# Shaping a minibinder for a plant mannanase

The target was mannan endo-1,4-beta-mannosidase from Pentapetalae, possibly a single domain of it: MSAHVKSVDKNHLLEVGLEGFYGDSMPEKKQINPGFEVGTDFISNNRVPGVDFATIHLYPDQWLSSPSDEDQAKFVEKWIQAHGDDSKSILGKPLVLTEFGKSSRSAVYTVGARDKYFQTIFDNIYNSARNGGAYGGALFWQVMAEGMENWSDGYEVVLEQSPSTVGFIYQQSRRISSLD

The starting binder had 73 residues: VNPYLKRYREILERLAEELRRRGVEDVVAPRHLVGRGRLPGINVYLAADDDGRVTLFIEDDDGVKYVVVRVRH

In silico complex, binder last:
């Protein structure tokens, strides 16, 4: 077991998540990775007994070298689809996108751009879930309370100060929760 | 019914049961999670319930989960 995967017990809400990079178990899928090696393996790491669901992260702004908006969108679509398919057909496990976000430290950042990104991610997850896919949810990184700004990293969403973003969060919550 | 979504919801129900066993009051298992965060020594999880309420779950680094906060909108 690599050092990045911890045993899961019933007392943890969320397992220690890995980013989802492909490794030697599926070498042809390494080209889906963002072009660096981390020593983890999406398939092998998530097959470990006691891992109840698979995880991935998604940070194209951090992972890709100077990406255009189009490069990021193409990467996002491919990343989400490949992992959803593989979690279903290879792992046989639910899949959760346990971190995604848009950094406010980018010179081109706007709340509108973050909202569109969140909506894109949430739409992908909802469409997978309603069509029998493996995704159970997507968790943005990170929720922050007013007064905790010393812990900010540029990805924070202060709910009280982000009414448009909260609106998209509620929309996703209601539509996914209504699936039976 | 999507069997993967069902399995994930069962996992969330087990987590709510564990929180109740530890004495956390008013825990309702969310049907999904939408966000997370990190404070020193604490993982925070954000859920929105089926009638639009927002719930925070808190998990510290040793796996103890104490606080489920229901936030109305």

In the starting model, the binder's first helix lay across target Phe53, Pro94 and Val96. Its first strand paired with the target's backbone at Phe140 and Val143, and its loops met the target helix bearing Tyr170 and Ile176.

All structures and effects here came from prediction, not experiment. Each design made swaps in the template, the best binder up to that point, which stayed in use unless replaced.

## 1. Positions 4, 7, 40 and 57

With arginine in place of Tyr4, glycine in place of Arg7, alanine in place of Pro40 and tyrosine in place of Phe57, the model predicted a weaker interface. Arg4 lost tyrosine's hydrogen bond to the backbone of target Lys88 and brought a positive charge near that lysine, a possible repulsion. Gly7 gave up a bond to target Gly92 and hardly reached Pro94.

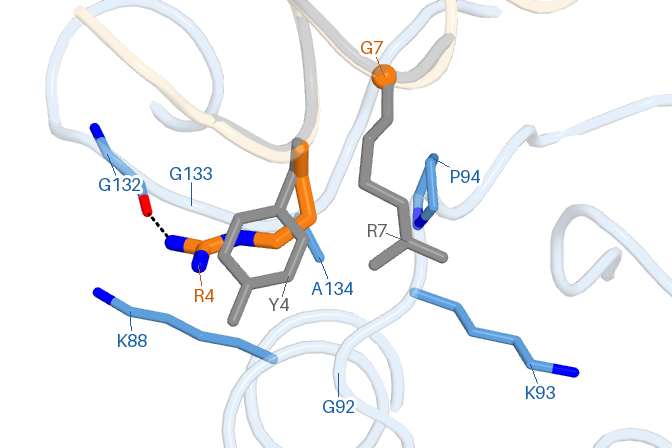
Arginine for Tyr4 and glycine for Arg7 near target Lys88, Gly92 and Pro94, with old side chains gray, new ones orange and target residues blue. Here and below, any dashes link polar atoms that lie close in one sampled model; only those that persist from model to model count as bonds in the text.

## 2. Positions 4, 8, 38 and 63

Tryptophan in place of Tyr4, methionine in place of Tyr8, glutamate in place of Arg38 and lysine in place of Gly63 were predicted to disfavor complex formation. Trp4 still packed well but traded its bond to target Lys88 for one to Gly132, and Met8 missed target Pro94. The binder shifted, and its Arg9 let go of the target's backbone.

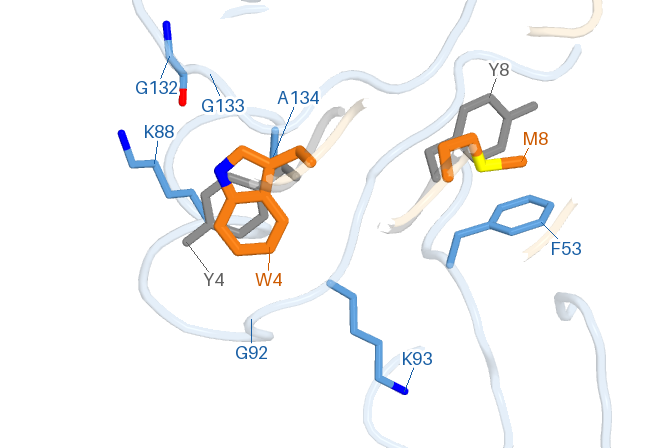
Tryptophan for Tyr4 and methionine for Tyr8 near target Phe53, Lys88 and Gly132.

## 3. Positions 2, 5, 7 and 8

For threonine in place of Asn2, alanine in place of Leu5, tyrosine in place of Arg7 and phenylalanine in place of Tyr8, the model returned greatly impaired binding. Asn2's bonds to the backbone of target Ala129 and Gly133 disappeared, as did Leu5's packing against target Gly136 and Leu179. The binder moved, suggesting that these helix-end contacts had helped seat it.

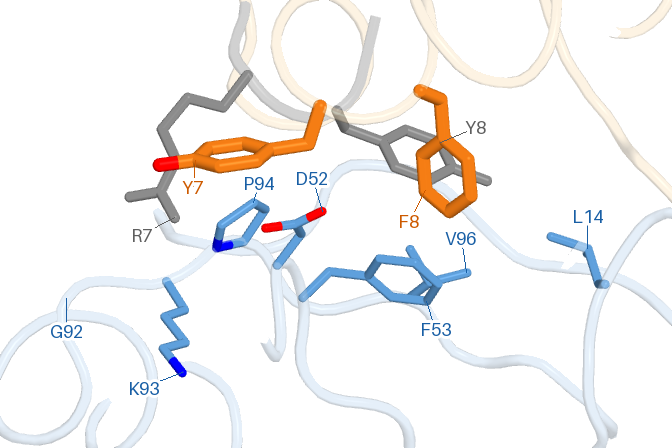
Phenylalanine for Tyr8 and tyrosine for Arg7 near target Asp52, Phe53, Pro94 and Val96.

## 4. Positions 7, 54, 65 and 71

With glutamine in place of Arg7, proline in place of Val54, arginine in place of Lys65 and asparagine in place of Val71, predicted affinity fell below the template's. Gln7 kept target Pro94 but lost the bond to Gly92. Pro54 still met target Tyr170, though proline, lacking a backbone NH, may have strained its strand.

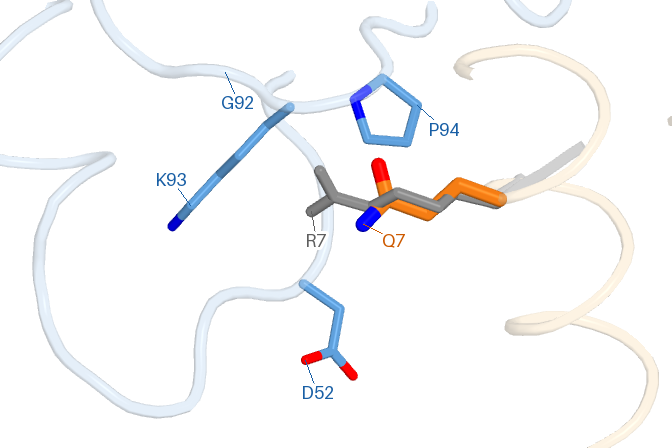
Glutamine for Arg7 beside target Gly92 and Pro94.

## 5. Positions 1, 18, 37 and 43

With methionine in place of Val1, arginine in place of Glu18, serine in place of Gly37 and serine in place of Asn43, predicted binding was enhanced. Arg18 reached the backbone of target Asn11, which glutamate had only grazed. Ser37 packed against target Gln142 and Val143 and hydrogen-bonded to the latter's backbone. Both were plausible contributors, though neither was tested alone. This design became the template.

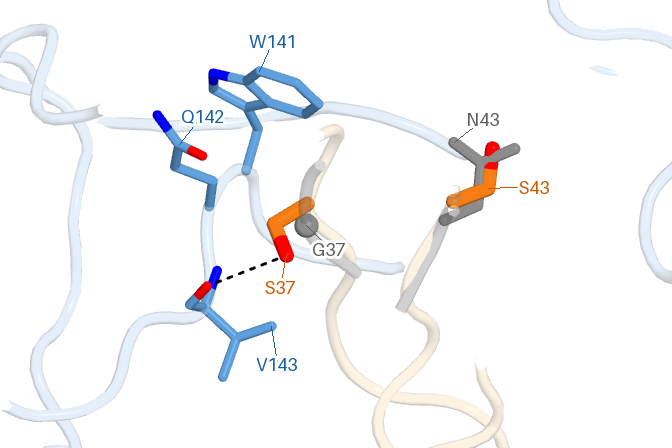
Serines for Gly37 and Asn43, with target Trp141, Gln142 and Val143.

## 6. Positions 1, 9, 38 and 54

Isoleucine in place of Met1, aspartate in place of Arg9, leucine in place of Arg38 and isoleucine in place of Val54 greatly weakened the modelled interface. Arg9 had bonded to the backbone of target Ile176 and formed a salt bridge with Asp180; short, acidic Asp9 did neither. Ile54 lost target Tyr170, while Leu38 stayed against Trp141.

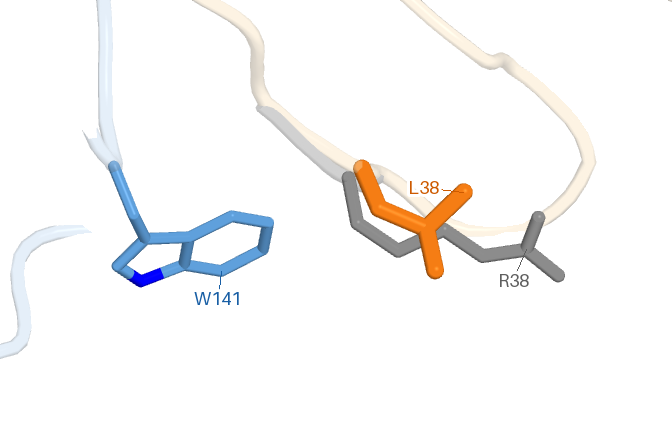
Leucine for Arg38 beside target Trp141.

## 7. Positions 11, 14, 31 and 35

Proline in place of Ile11, isoleucine in place of Arg14, leucine in place of Arg31 and lysine in place of Gly35 were predicted to strongly disfavor complex formation. The model could not place the binder reliably, so the new contacts were unknown. Proline could have disrupted the helix where Ile11 met target Asp52 and Phe53, and isoleucine could not replace Arg14's salt bridge to that aspartate.

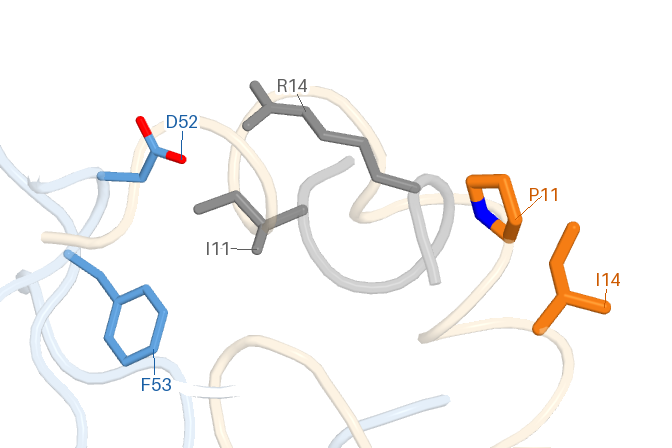
Proline for Ile11 and isoleucine for Arg14, laid onto the template's pose near target Asp52 and Phe53.

## 8. Positions 32, 33, 34 and 37

For phenylalanine in place of His32, methionine in place of Leu33, leucine in place of Val34 and tyrosine in place of Ser37, the model again gave severely impaired binding, with no dependable placement. These residues lay in or just before the strand that paired with target Phe140 and Val143, and bulkier side chains may have crowded that pairing.

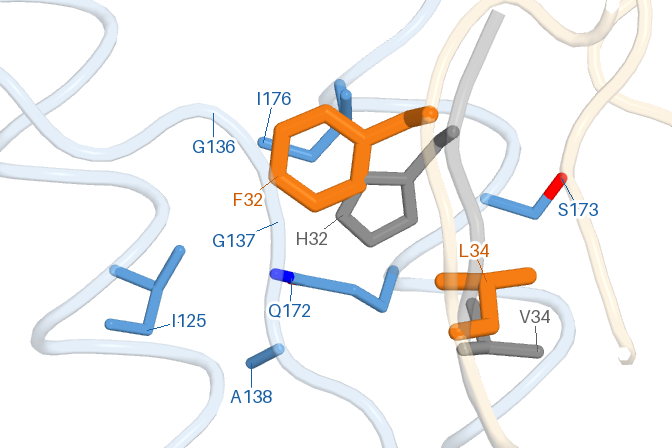
Phenylalanine for His32 and leucine for Val34 near target Ala138, Ser173 and Ile176.

## 9. Positions 8, 32, 35 and 50

With leucine in place of Tyr8, asparagine in place of His32, alanine in place of Gly35 and glycine in place of Asp50, predicted affinity dropped far below the template's. The local contacts did not explain it: Leu8 kept its packing, and Asn32 bonded to target Ser173 and Ser177. However, as Ala35 met target Phe140, binder Leu46 lost that residue and Leu159, so the added methyl may have displaced neighboring packing.

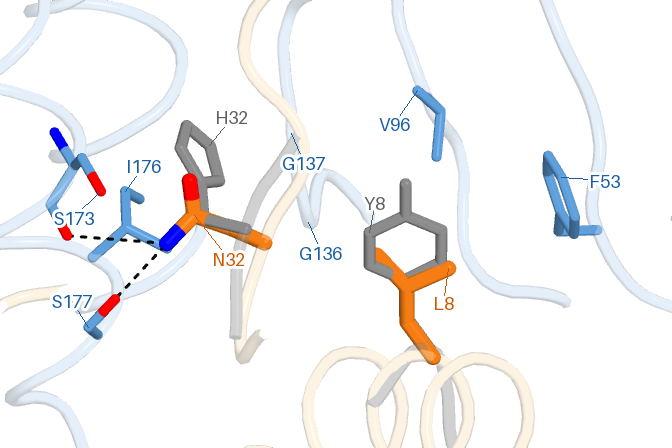
Asparagine for His32 and leucine for Tyr8 near target Phe53, Val96, Ser173 and Ser177.

## 10. Positions 18, 32, 35 and 37

With glutamate in place of Arg18, asparagine in place of His32, alanine in place of Gly35 and glycine in place of Ser37, predicted binding was reduced. The two reversions removed the bonds to target Asn11 and Val143. Asn32 and Ala35 behaved as before, and binder Leu46 again lost target Phe140 and Leu159.

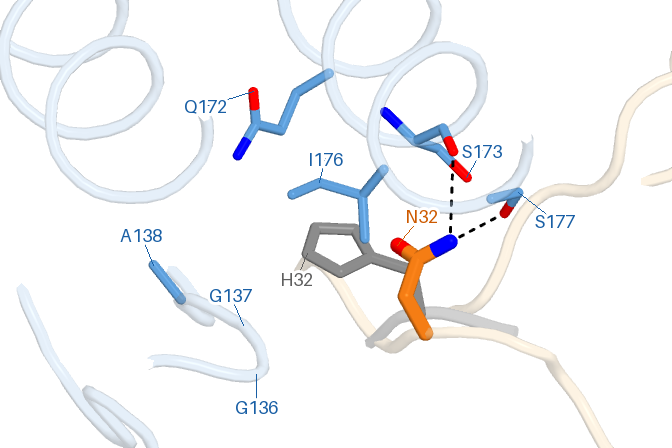
Asparagine for His32 near target Ser173, Ile176 and Ser177.

## 11. Positions 9 and 36

Phenylalanine in place of Arg9 and histidine in place of Arg36 weakened the modelled interface. Phe9 rested on target Ile176 and Asp180 but could not make arginine's polar links. His36 preserved the strand pairing and exchanged a salt bridge with target Glu99 for a bond to the backbone of Thr98. Several binder contacts with target Tyr170 also vanished.

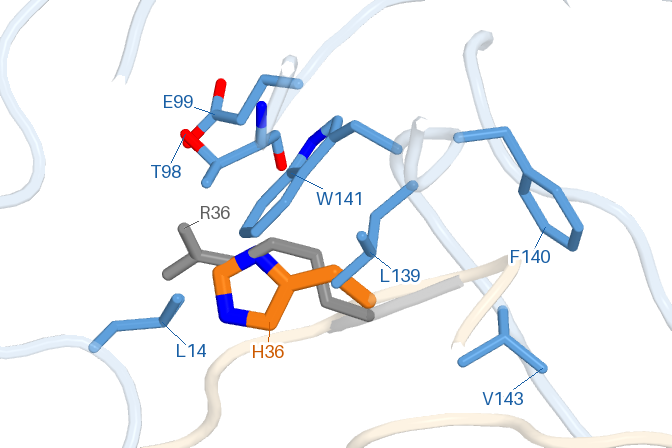
Histidine for Arg36 near target Thr98, Glu99 and Trp141.

## 12. Positions 2 and 60

Phenylalanine in place of Asn2 and asparagine in place of Asp60 were predicted to disfavor complex formation. Phe2 found packing, including target Ala129 and Leu179, but lacked the amide that had bonded to the backbone of Ala129 and Gly133. Position 60 had scarcely touched the target, making those lost bonds the likelier cause.

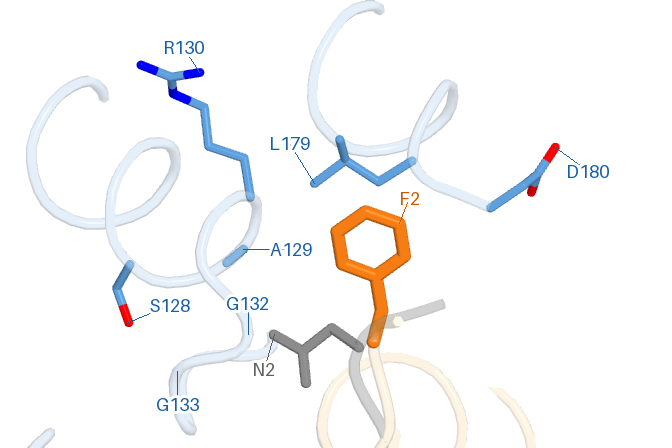
Phenylalanine for Asn2 near target Ala129, Gly133 and Leu179.

## 13. Positions 40 and 72

For leucine in place of Pro40 and glutamine in place of Arg72, the model reported impaired binding. Direct contacts offered no explanation: Leu40 still met target Trp151, and position 72 remained off the interface. Proline's rigidity may have supported its loop.

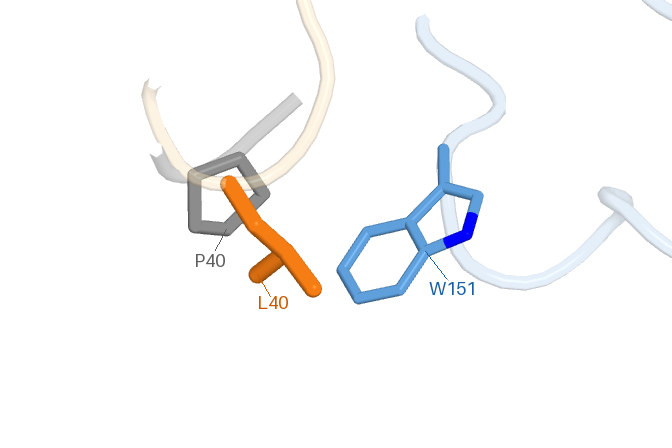
Leucine for Pro40 beside target Trp151.

## 14. Positions 5 and 59

With serine in place of Leu5 and aspartate in place of Glu59, predicted affinity declined steeply. Ser5 gave up the hydrophobic contact with target Leu179. Glu59 had packed against and hydrogen-bonded to target His12 and Leu13; aspartate, one carbon shorter, held neither.

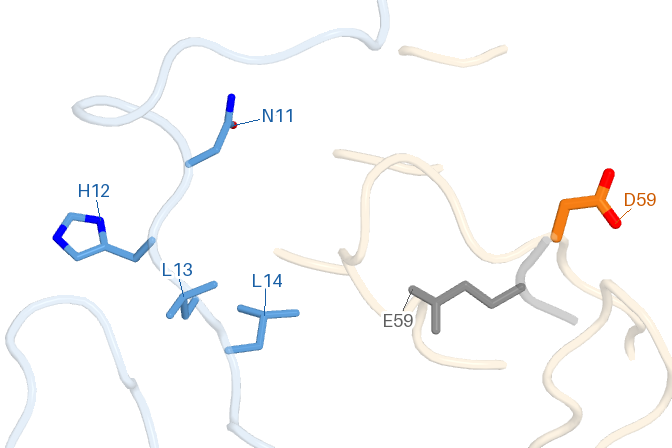
Aspartate for Glu59 near target His12 and Leu13.

## 15. Positions 32 and 36

With aspartate in place of His32 and histidine in place of Arg36, predicted binding was enhanced. His36 again traded target Glu99 for the backbone of Thr98, and now packed against Leu14 too. Asp32 kept only target Ile176, while binder Val34 gained target Ser173, perhaps because there was more room. His36 had also appeared in the weaker design 11, so its partner swap seemed to matter. This design became the template.

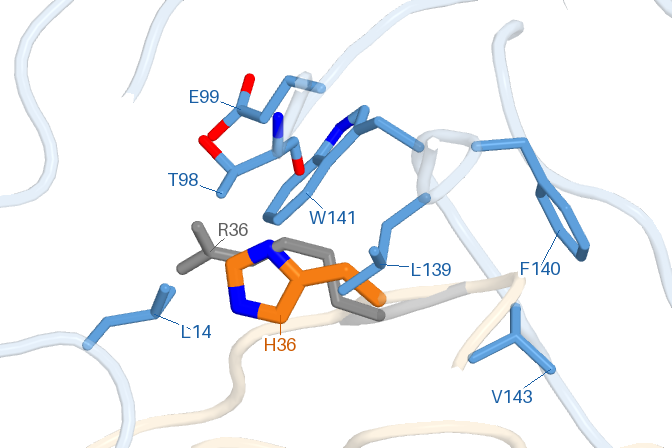
Histidine for Arg36 near target Leu14, Thr98 and Glu99.

## 16. Positions 38 and 45

Glutamine in place of Arg38 and isoleucine in place of Tyr45 weakened the modelled interface. Both retained their partners, target Trp141 for Gln38 and Leu13 and Leu14 for Ile45, so the cause was unclear. Farther away, binder Arg9 and Arg18 lost bonds to the target's backbone.

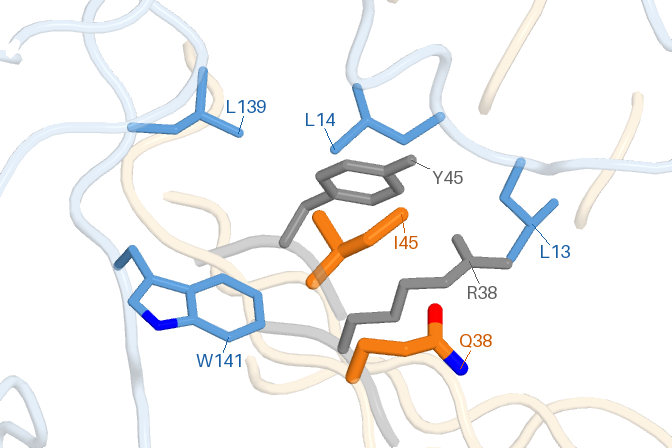
Isoleucine for Tyr45 and glutamine for Arg38 near target Leu13, Leu14 and Trp141.

## 17. Positions 18 and 50

Glutamate in place of Arg18 and alanine in place of Asp50 were predicted to disfavor complex formation. Glutamate could not donate arginine's hydrogen bond to the backbone of target Asn11. The binder's backbone at position 50 also lost its bond to target Tyr170, and either loss could have contributed.

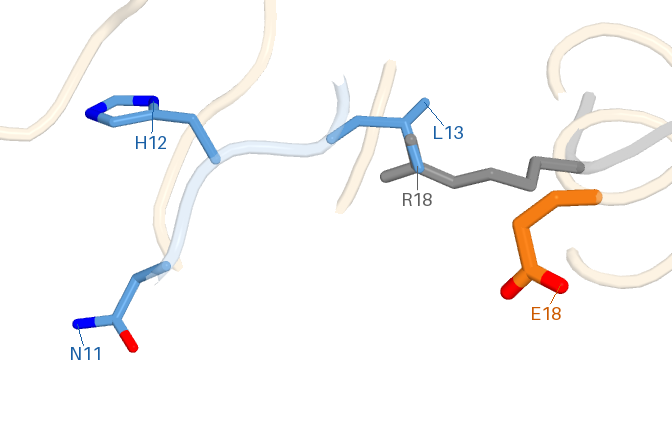
Glutamate for Arg18 near target Asn11, His12 and Leu13.

## What the predictions favored

Design 15 was the best overall, with a confidently modelled interface and better predicted binding than the start. It carried Met1, Arg18, Asp32, His36, Ser37 and Ser43.

Its sequence: MNPYLKRYREILERLAERLRRRGVEDVVAPRDLVGHSRLPGISVYLAADDDGRVTLFIEDDDGVKYVVVRVRH

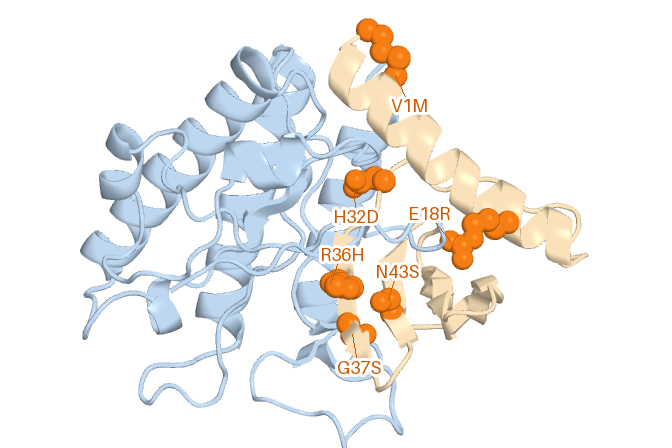
The final complex, with the target pale blue, the binder pale orange and side chains differing from the start as orange spheres.

Because swaps always came in groups, these preferences remained inferences. At the center, the predictions favored a binder strand paired with target Phe140 and Val143, with Val34, glycine at 35 and a small hydrogen-bonding residue at 37. Histidine suited position 36 when accompanied by Asp32.

Along the first helix and its lead-in, they favored hydrogen-bond donors that reached the target's backbone: binder Asn2, Tyr4, Arg9 and Arg18. Binder Leu5, Tyr8 and Ile11 supplied packing, and Arg14 paired with target Asp52. Elsewhere, binder Leu46 covered a hydrophobic patch around target Phe140, Glu59 had the length to reach target His12 and Leu13, and the turn near position 50 held target Tyr170.

The predictions argued against added bulk along the paired strand, positive charge beside target Lys88, shortening binder residues 5 or 59, and exchanging the donors at 2, 9 or 18 for greasy or acidic side chains.